Antibody Fv designs against phosphocarrier protein HPr

The target, HPr from Rhodospirillales: MTIKKELEIINQRGLHARAASKLVDVVKKYKSRVTVSKSGQKVTGNSILGLMMLAAGFGDKVIFEVTGEDEQESFEAIKILINNRFDEE

The starting Fv: VH: QVQLLQSGAELVRPGASVTLSCKASGYTFTDYLIHWVKQTPVRGLDWIGAFNPENGLTASNQKVKGRAILTADKSSSTAYMELRSLTSEDSAVYYCTRMDFDDGKNVWGTGTTVTVSS VL: DVLMTQTPLSLPVSLGGQASISCRSSQSLQDSSAYEFFEWYLQKPGQSPKLLIYKVSNRASGVPDRFSGSGSGTDFTLKISRVETEDLGVYYCFQLVDTSATFGGGTKLEIK

Predicted starting complex, target first:
Amino acid sequence: MTIKKELEIINQRGLHARAASKLVDVVKKYKSRVTVSKSGQKVTGNSILGLMMLAAGFGDKVIFEVTGEDEQESFEAIKILINNRFDEE
Amino acid sequence: QVQLLQSGAELVRPGASVTLSCKASGYTFTDYLIHWVKQTPVRGLDWIGAFNPENGLTASNQKVKGRAILTADKSSSTAYMELRSLTSEDSAVYYCTRMDFDDGKNVWGTGTTVTVSS
Amino acid sequence: DVLMTQTPLSLPVSLGGQASISCRSSQSLQDSSAYEFFEWYLQKPGQSPKLLIYKVSNRASGVPDRFSGSGSGTDFTLKISRVETEDLGVYYCFQLVDTSATFGGGTKLEIK
């Protein structure tokens, strides 16, 4: 089963190095595989540099695909991180 | 068990192009970026760029922009770097490497020597 | 581009002695995410480079605890206690800022 959901980037700096690093930390806490897509470009959620190369900025919408036994828990953690603006402004 | 096997030495003329290969084994090829690094005795290690096999996105050094073309073949788990318009300054050893900044598990290829000679 | 200035260029040491290698960045890496990419590499003669330290101070798997990394801002240091013959080679610092990576110029560790 796969969760496929769109989330909006709402921190001012977008998916820069610090935000990407925090996202990778969340992704690696769970067993599920995560991929992140923007504008038809897809990256794995376990690569800080790969995530930065999406160039997702404030207001951009990105698609998360989460697949695994703990996919619900993984996605919920990702959603919380993003909705808390990666703990920045 | 993770390995990056690089193609053999190349002797090429100025103005020509060369394509270097980097065959990955022992892991899921599309899960990691492949980086390319140049090495000369004078300048040491010099980062060229990174390629994402999942989607084809690249990041590259501004100094090689437009001359270094990074690609891959997912079915053979092989990354490629094409260097165009070669000069003697391109004579070097070129490495591919799987860098992952998170857990300290990097893998380096064996290196390919390119010699540009008239 | 961020420049990395590495000193010294050549470092002769006695077996069992200590070595200290400095790397200075042309701009501050004080943003904690830039430290995520700061690394030290060793290239032994005839071999490919090998990761020693990642995230400024974390030893890669299999790296002895006589290697330690530290630093902040613009100044970073690799220290090697009780130098052994296996430590000979060229050491490089590495960093990545704004999707562009840079190596330092290298430090050749030699036995006196």

H: and L: mark the antibody's heavy and light chains, each numbered sequentially, and unprefixed residues belong to the target. The site spans a hydrophobic helical patch (I48, L49, M52, M53), a neighboring helix running from A17 to K28, and strands carrying R33 and Q41 to T44. All structures and outcomes here come from computation, not measurement.

Trial 1 applies H:F101->Q + L:D31->F to the starting design, the current lead. H:F101 has no steady target contact, while L:D31 forms a salt bridge with R13. Predicted affinity decreases. The variant cannot be placed on the target reliably, so losing the salt bridge is only a possible cause.

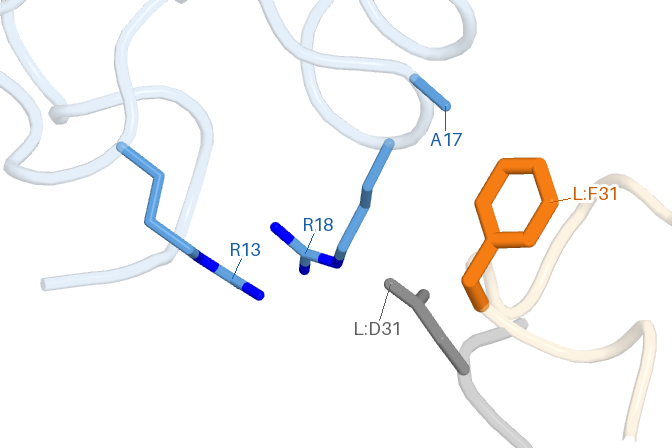
L:D31->F near R13, A17 and R18, with the old side chain gray, the new one orange and target residues blue. Here and below, any dashes link polar atoms that lie close in one sampled model; the text counts only contacts that most of the models share.

Trial 2 is L:S32->E + L:F37->L. The serine grazes R18, and the phenylalanine packs against A17, I48 and M52. The result is a far better predicted binder and becomes the current lead. L:E32 still only grazes R18, and L:L37 rests on I48. Elsewhere, H:D31 gains packing and a backbone hydrogen bond with T44, and L:K55 hydrogen-bonds to S21. The smaller leucine may let the Fv settle more closely, and glutamate may suit the positive surface, but their effects cannot be separated.

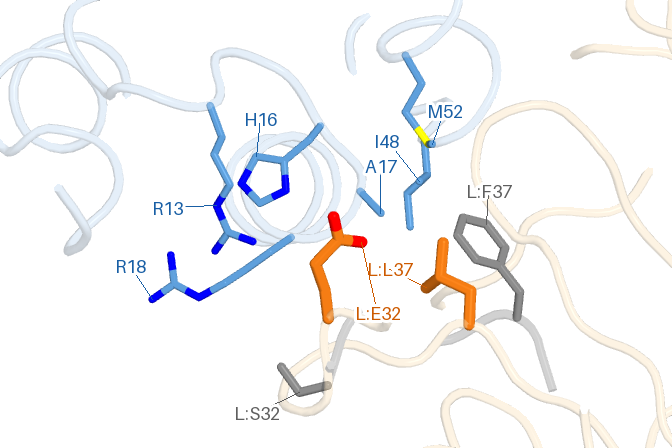
L:F37->L and L:S32->E beside A17, R18, I48 and M52.

Trial 3 combines H:D31->V + L:Y35->Q + L:T99->I. H:D31 pairs with R33 and contacts T44, L:Y35 has no steady partner, and L:T99 lies against L49 and M52. The set is predicted to impair binding severely. No dependable pose emerges. Valine cannot pair with arginine, though the other edits may contribute.

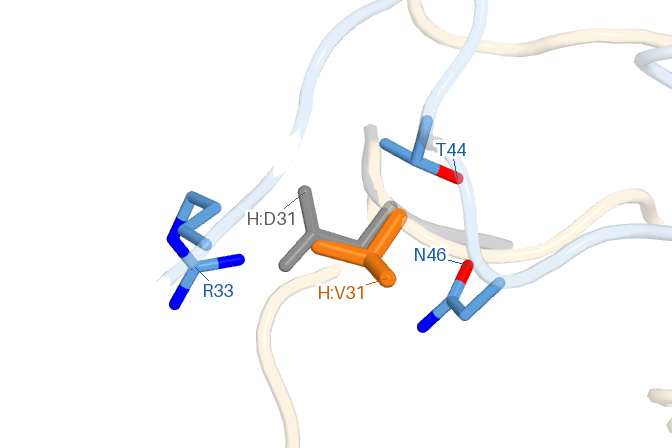
H:D31->V overlaid on the earlier pose, near R33, T44 and N46.

Trial 4 tests H:D31->Y + L:E32->N, replacing the aspartate that meets R33 and T44 and the glutamate at the edge of R18. This is a poorer predicted binder. H:Y31 keeps the T44 contacts and both packs and hydrogen-bonds with R33, while L:N32 has no steady contact. Each edit removes a negative charge near an arginine, which neutral contacts may not make up for.

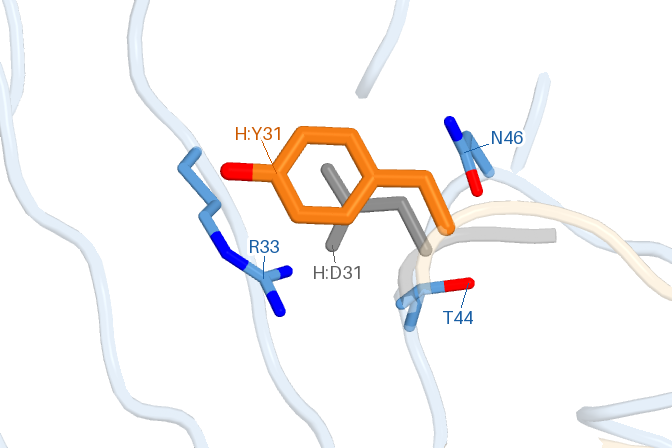
H:D31->Y with R33, T44 and N46.

Trial 5 makes the single edit L:D31->Y. In the current lead, this aspartate no longer has a steady target contact. Predicted affinity decreases. The tyrosine finds no partner either, so contacts do not explain the drop, though longer-range attraction to the target's arginines may be lost.

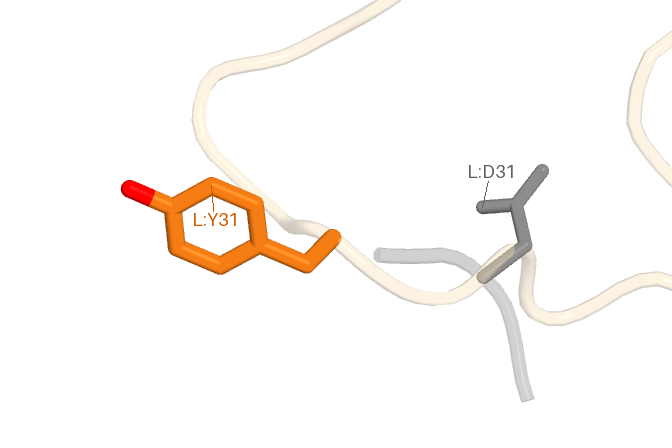
L:D31->Y with the old binder overlaid on the new pose and no target residue close enough to draw.

Trial 6 is H:N52->D + L:T99->P. The asparagine brushes K42 and V43, and the threonine packs on L49 and M52. The pair is predicted to impair binding. H:D52 lightly touches V43, G50 and M53, and L:P99 only skims L49, M52 and M53. H:D31 loses its packing on T44, and L:K55 its bond to S21. Looser coverage of the hydrophobic patch, or a charge beside it, could be responsible.

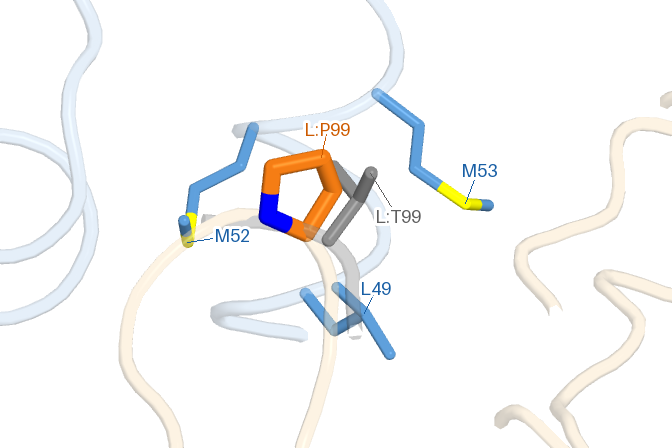
L:T99->P against L49, M52 and M53.

Trial 7, H:Y32->N, changes a residue in slight contact with N46. The variant is a poorer predicted binder. The asparagine makes no steady contact, and neighboring H:D31 loses both its backbone bond and its packing with T44. The ring may therefore help position CDR-H1 despite hardly touching the target.

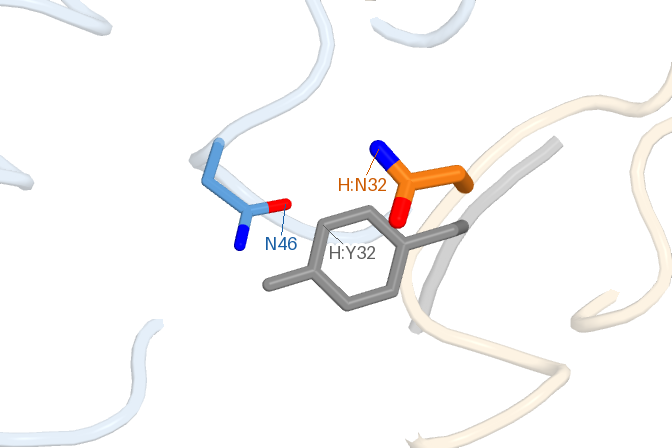
H:Y32->N near N46.

Trial 8 brings together H:D31->G + H:L57->M + L:T99->D. H:D31 holds R33 and T44, H:L57 grazes Q41 and M53, and L:T99 covers L49 and M52. Predicted affinity decreases sharply, with no trustworthy pose. Removing the salt bridge and putting a carboxylate against hydrophobic side chains are both plausible costs.

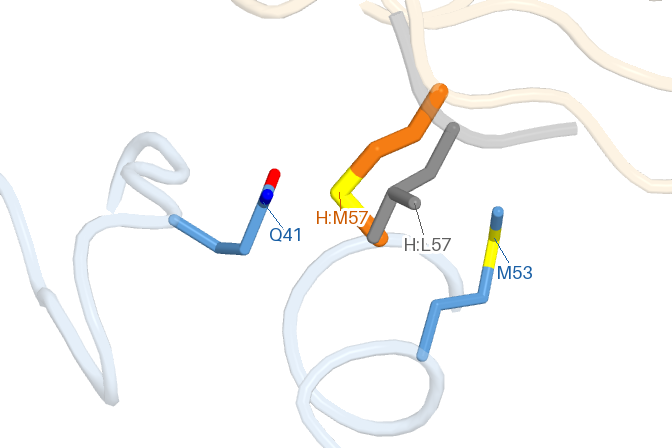
H:L57->M overlaid on the earlier pose, beside Q41 and M53.

Trial 9 is H:L57->N + L:D31->Y + L:A101->G. The leucine sits loosely by Q41 and M53, and neither light-chain residue has a steady contact. The combination is predicted to improve binding, and all three edits enter the current lead. H:N57 hydrogen-bonds to Q41, L:Y31 packs on A17, and L:G101 stays out of contact. The H:D31 packing on T44 and the L:K55 bond to S21 disappear. Since L:D31->Y alone was unfavorable, the gain probably depends on its companions, perhaps on the amide pairing with Q41.

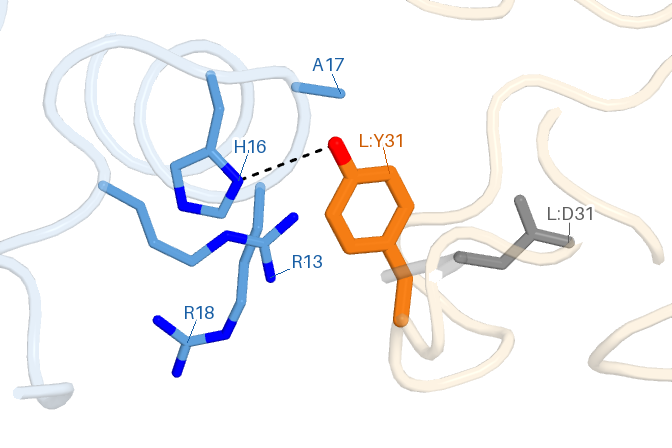
L:D31->Y near R13, H16, A17 and R18, with the old binder overlaid on the new pose.

Trial 10 tries H:E54->H + H:D100->Y + L:Y31->L. H:E54 lies against K42, H:D100 forms a salt bridge with K28, and L:Y31 rests on A17. The variant is a far poorer predicted binder, and its placement is uncertain. Stripping acidic groups from beside both lysines is a likely factor, though no edit is isolated.

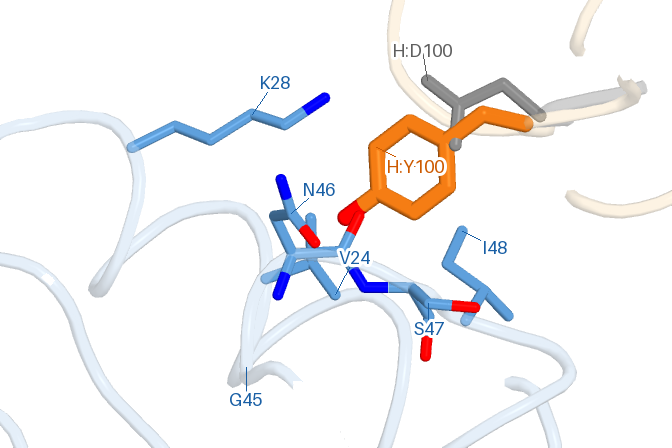
H:D100->Y overlaid on the earlier pose, near V24, K28 and I48.

Trial 11 is H:N57->M + L:Y35->D. The asparagine bonds to Q41, and the tyrosine now packs along R18, S21 and K22. Predicted affinity decreases. H:M57 packs on Q41 and M53, L:D35 forms a salt bridge with R18, and L:K55 regains S21, while L:Y31 leaves A17. The new charge pair apparently does not repay the lost hydrogen bond and aromatic packing, perhaps because exposed salt bridges compete with water.

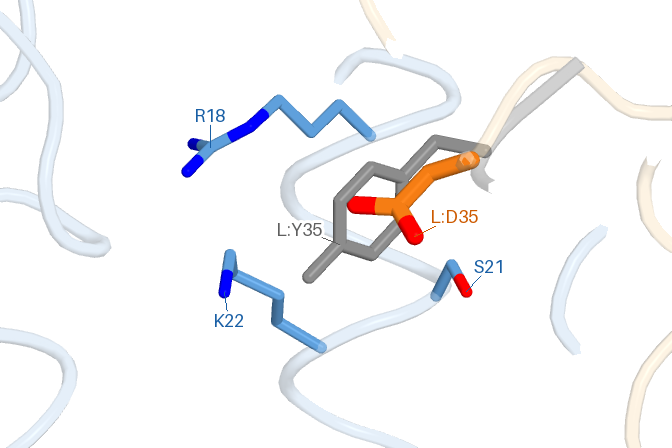
L:Y35->D beside R18, S21 and K22.

Trial 12, H:L33->Y, replaces a leucine packed on L49. It is predicted to impair binding greatly. The tyrosine reaches L49, G50 and M53, and the light chain gains contacts with H16 and S21. However, H:A59 loses M53, H:D102 loses I48, and L:Y31 loses A17. The ring is probably too bulky for this central spot and shifts the rest of the Fv.

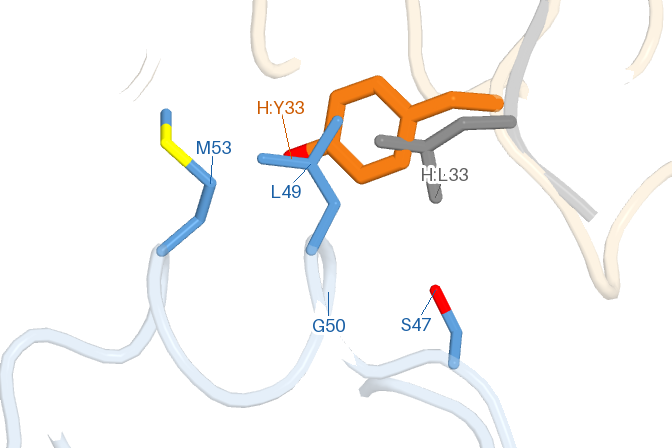
H:L33->Y against S47, L49, G50 and M53.

Trial 13 tests H:D31->V + H:Y32->Q + H:H35->L. H:D31 has its R33 salt bridge and T44 backbone bond, H:Y32 has no steady contact, and H:H35 just reaches L49. Predicted affinity decreases steeply. Without a reliable pose the cause is unclear, but the result fits the earlier losses on replacing H:D31 or H:Y32.

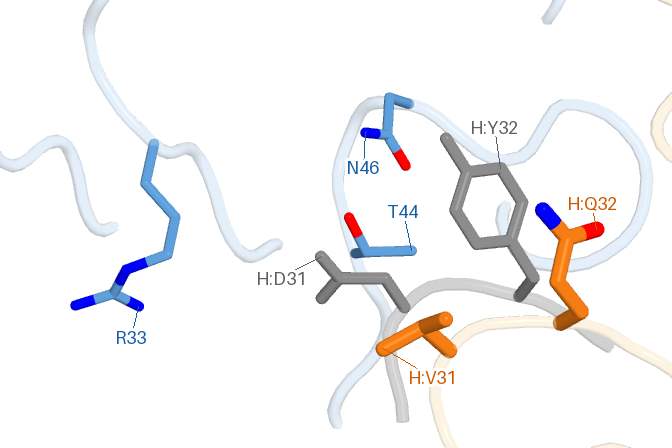
H:D31->V and H:Y32->Q near R33, T44 and N46.

Trial 14 is H:H35->I + H:D102->M + L:L37->W. The histidine grazes L49, and the leucine packs on A17 and I48. H:D102 lies on V24 and I48 and pairs with K28, close to the like-charged D25. This is a much poorer predicted binder, with no convincing pose. Any relief of repulsion from D25 may be outweighed by losing the K28 bridge or crowding I48 with tryptophan.

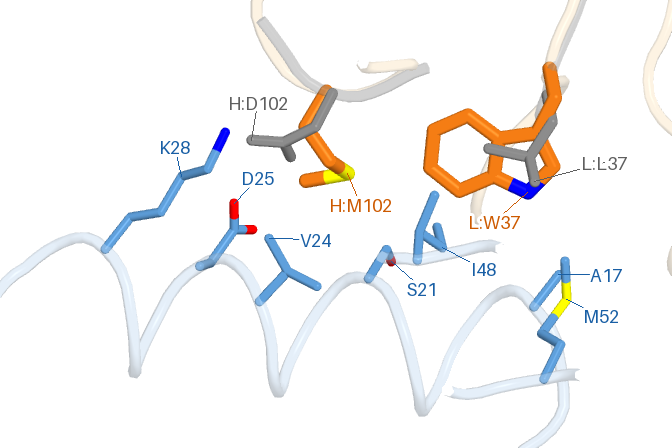
H:D102->M and L:L37->W among A17, V24, D25, K28 and I48.

Trial 15 makes the edit H:N55->G. The asparagine packs on K42 and hydrogen-bonds to its backbone. Predicted affinity increases, and the variant becomes the current lead. H:G55 bonds to K42 backbone to backbone, H:N52 also bonds to that backbone, H:T30 bonds to R33, and H:L33 packs on G50. Packing by H:D102 on I48, L:Y31 on A17 and L:Y35 on R18 is lost. Glycine's small size and flexibility likely let CDR-H2 lie closer to the strand.

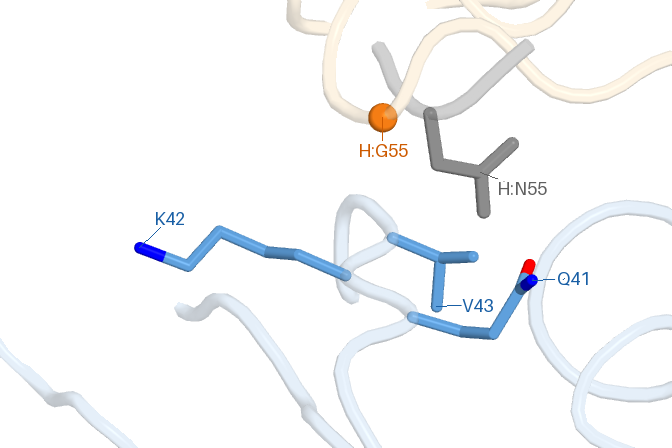
H:N55->G beside Q41, K42 and V43.

Trial 16, L:D98->E, changes a residue with no steady target contact. Predicted affinity is essentially unchanged, and the current lead stays. The glutamate keeps the charge and also finds no partner, which probably explains the lack of effect.

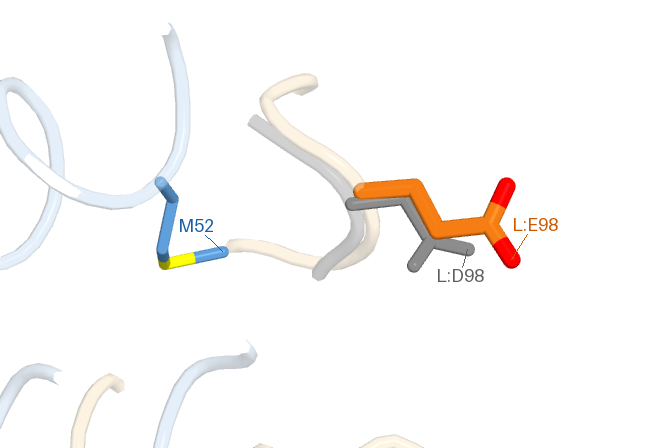
L:D98->E near M52.

The best design is that of trial 15, carrying H:N55->G + H:L57->N + L:D31->Y + L:S32->E + L:F37->L + L:A101->G. It is a far better predicted binder than the start, with a confidently modelled interface.

Its sequence: VH: QVQLLQSGAELVRPGASVTLSCKASGYTFTDYLIHWVKQTPVRGLDWIGAFNPEGGNTASNQKVKGRAILTADKSSSTAYMELRSLTSEDSAVYYCTRMDFDDGKNVWGTGTTVTVSS VL: DVLMTQTPLSLPVSLGGQASISCRSSQSLQYESAYELFEWYLQKPGQSPKLLIYKVSNRASGVPDRFSGSGSGTDFTLKISRVETEDLGVYYCFQLVDTSGTFGGGTKLEIK

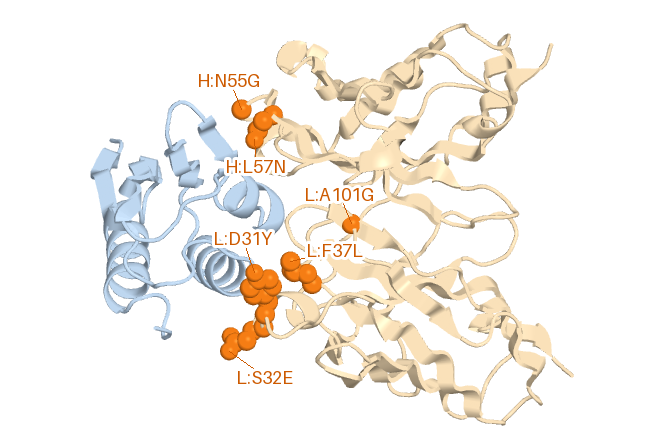
The final complex, with the target pale blue, the binder pale orange and side chains that differ from the start as orange spheres.

The predictions favor modest side chains over the target's hydrophobic patch: leucines at H:33, L:37 and L:96, threonine at L:99 and alanine at H:59, together covering I48, L49, M52 and M53. Around it they favor acidic residues facing basic ones, with H:D31 and H:E54 at R33, and H:D100, H:D102 and H:D103 at K28. Along the Q41 to T44 strand they favor close hydrogen bonding, through glycine at H:55, asparagines at H:52 and H:57, and a CDR-H1 that keeps H:Y32.

They disfavor tyrosine at H:33 and, on the weaker evidence of combined edits, large aromatics at L:37, replacing L:T99, and removing the carboxylates that face R33 and K28. Added contacts do not ensure better predicted binding when they displace others.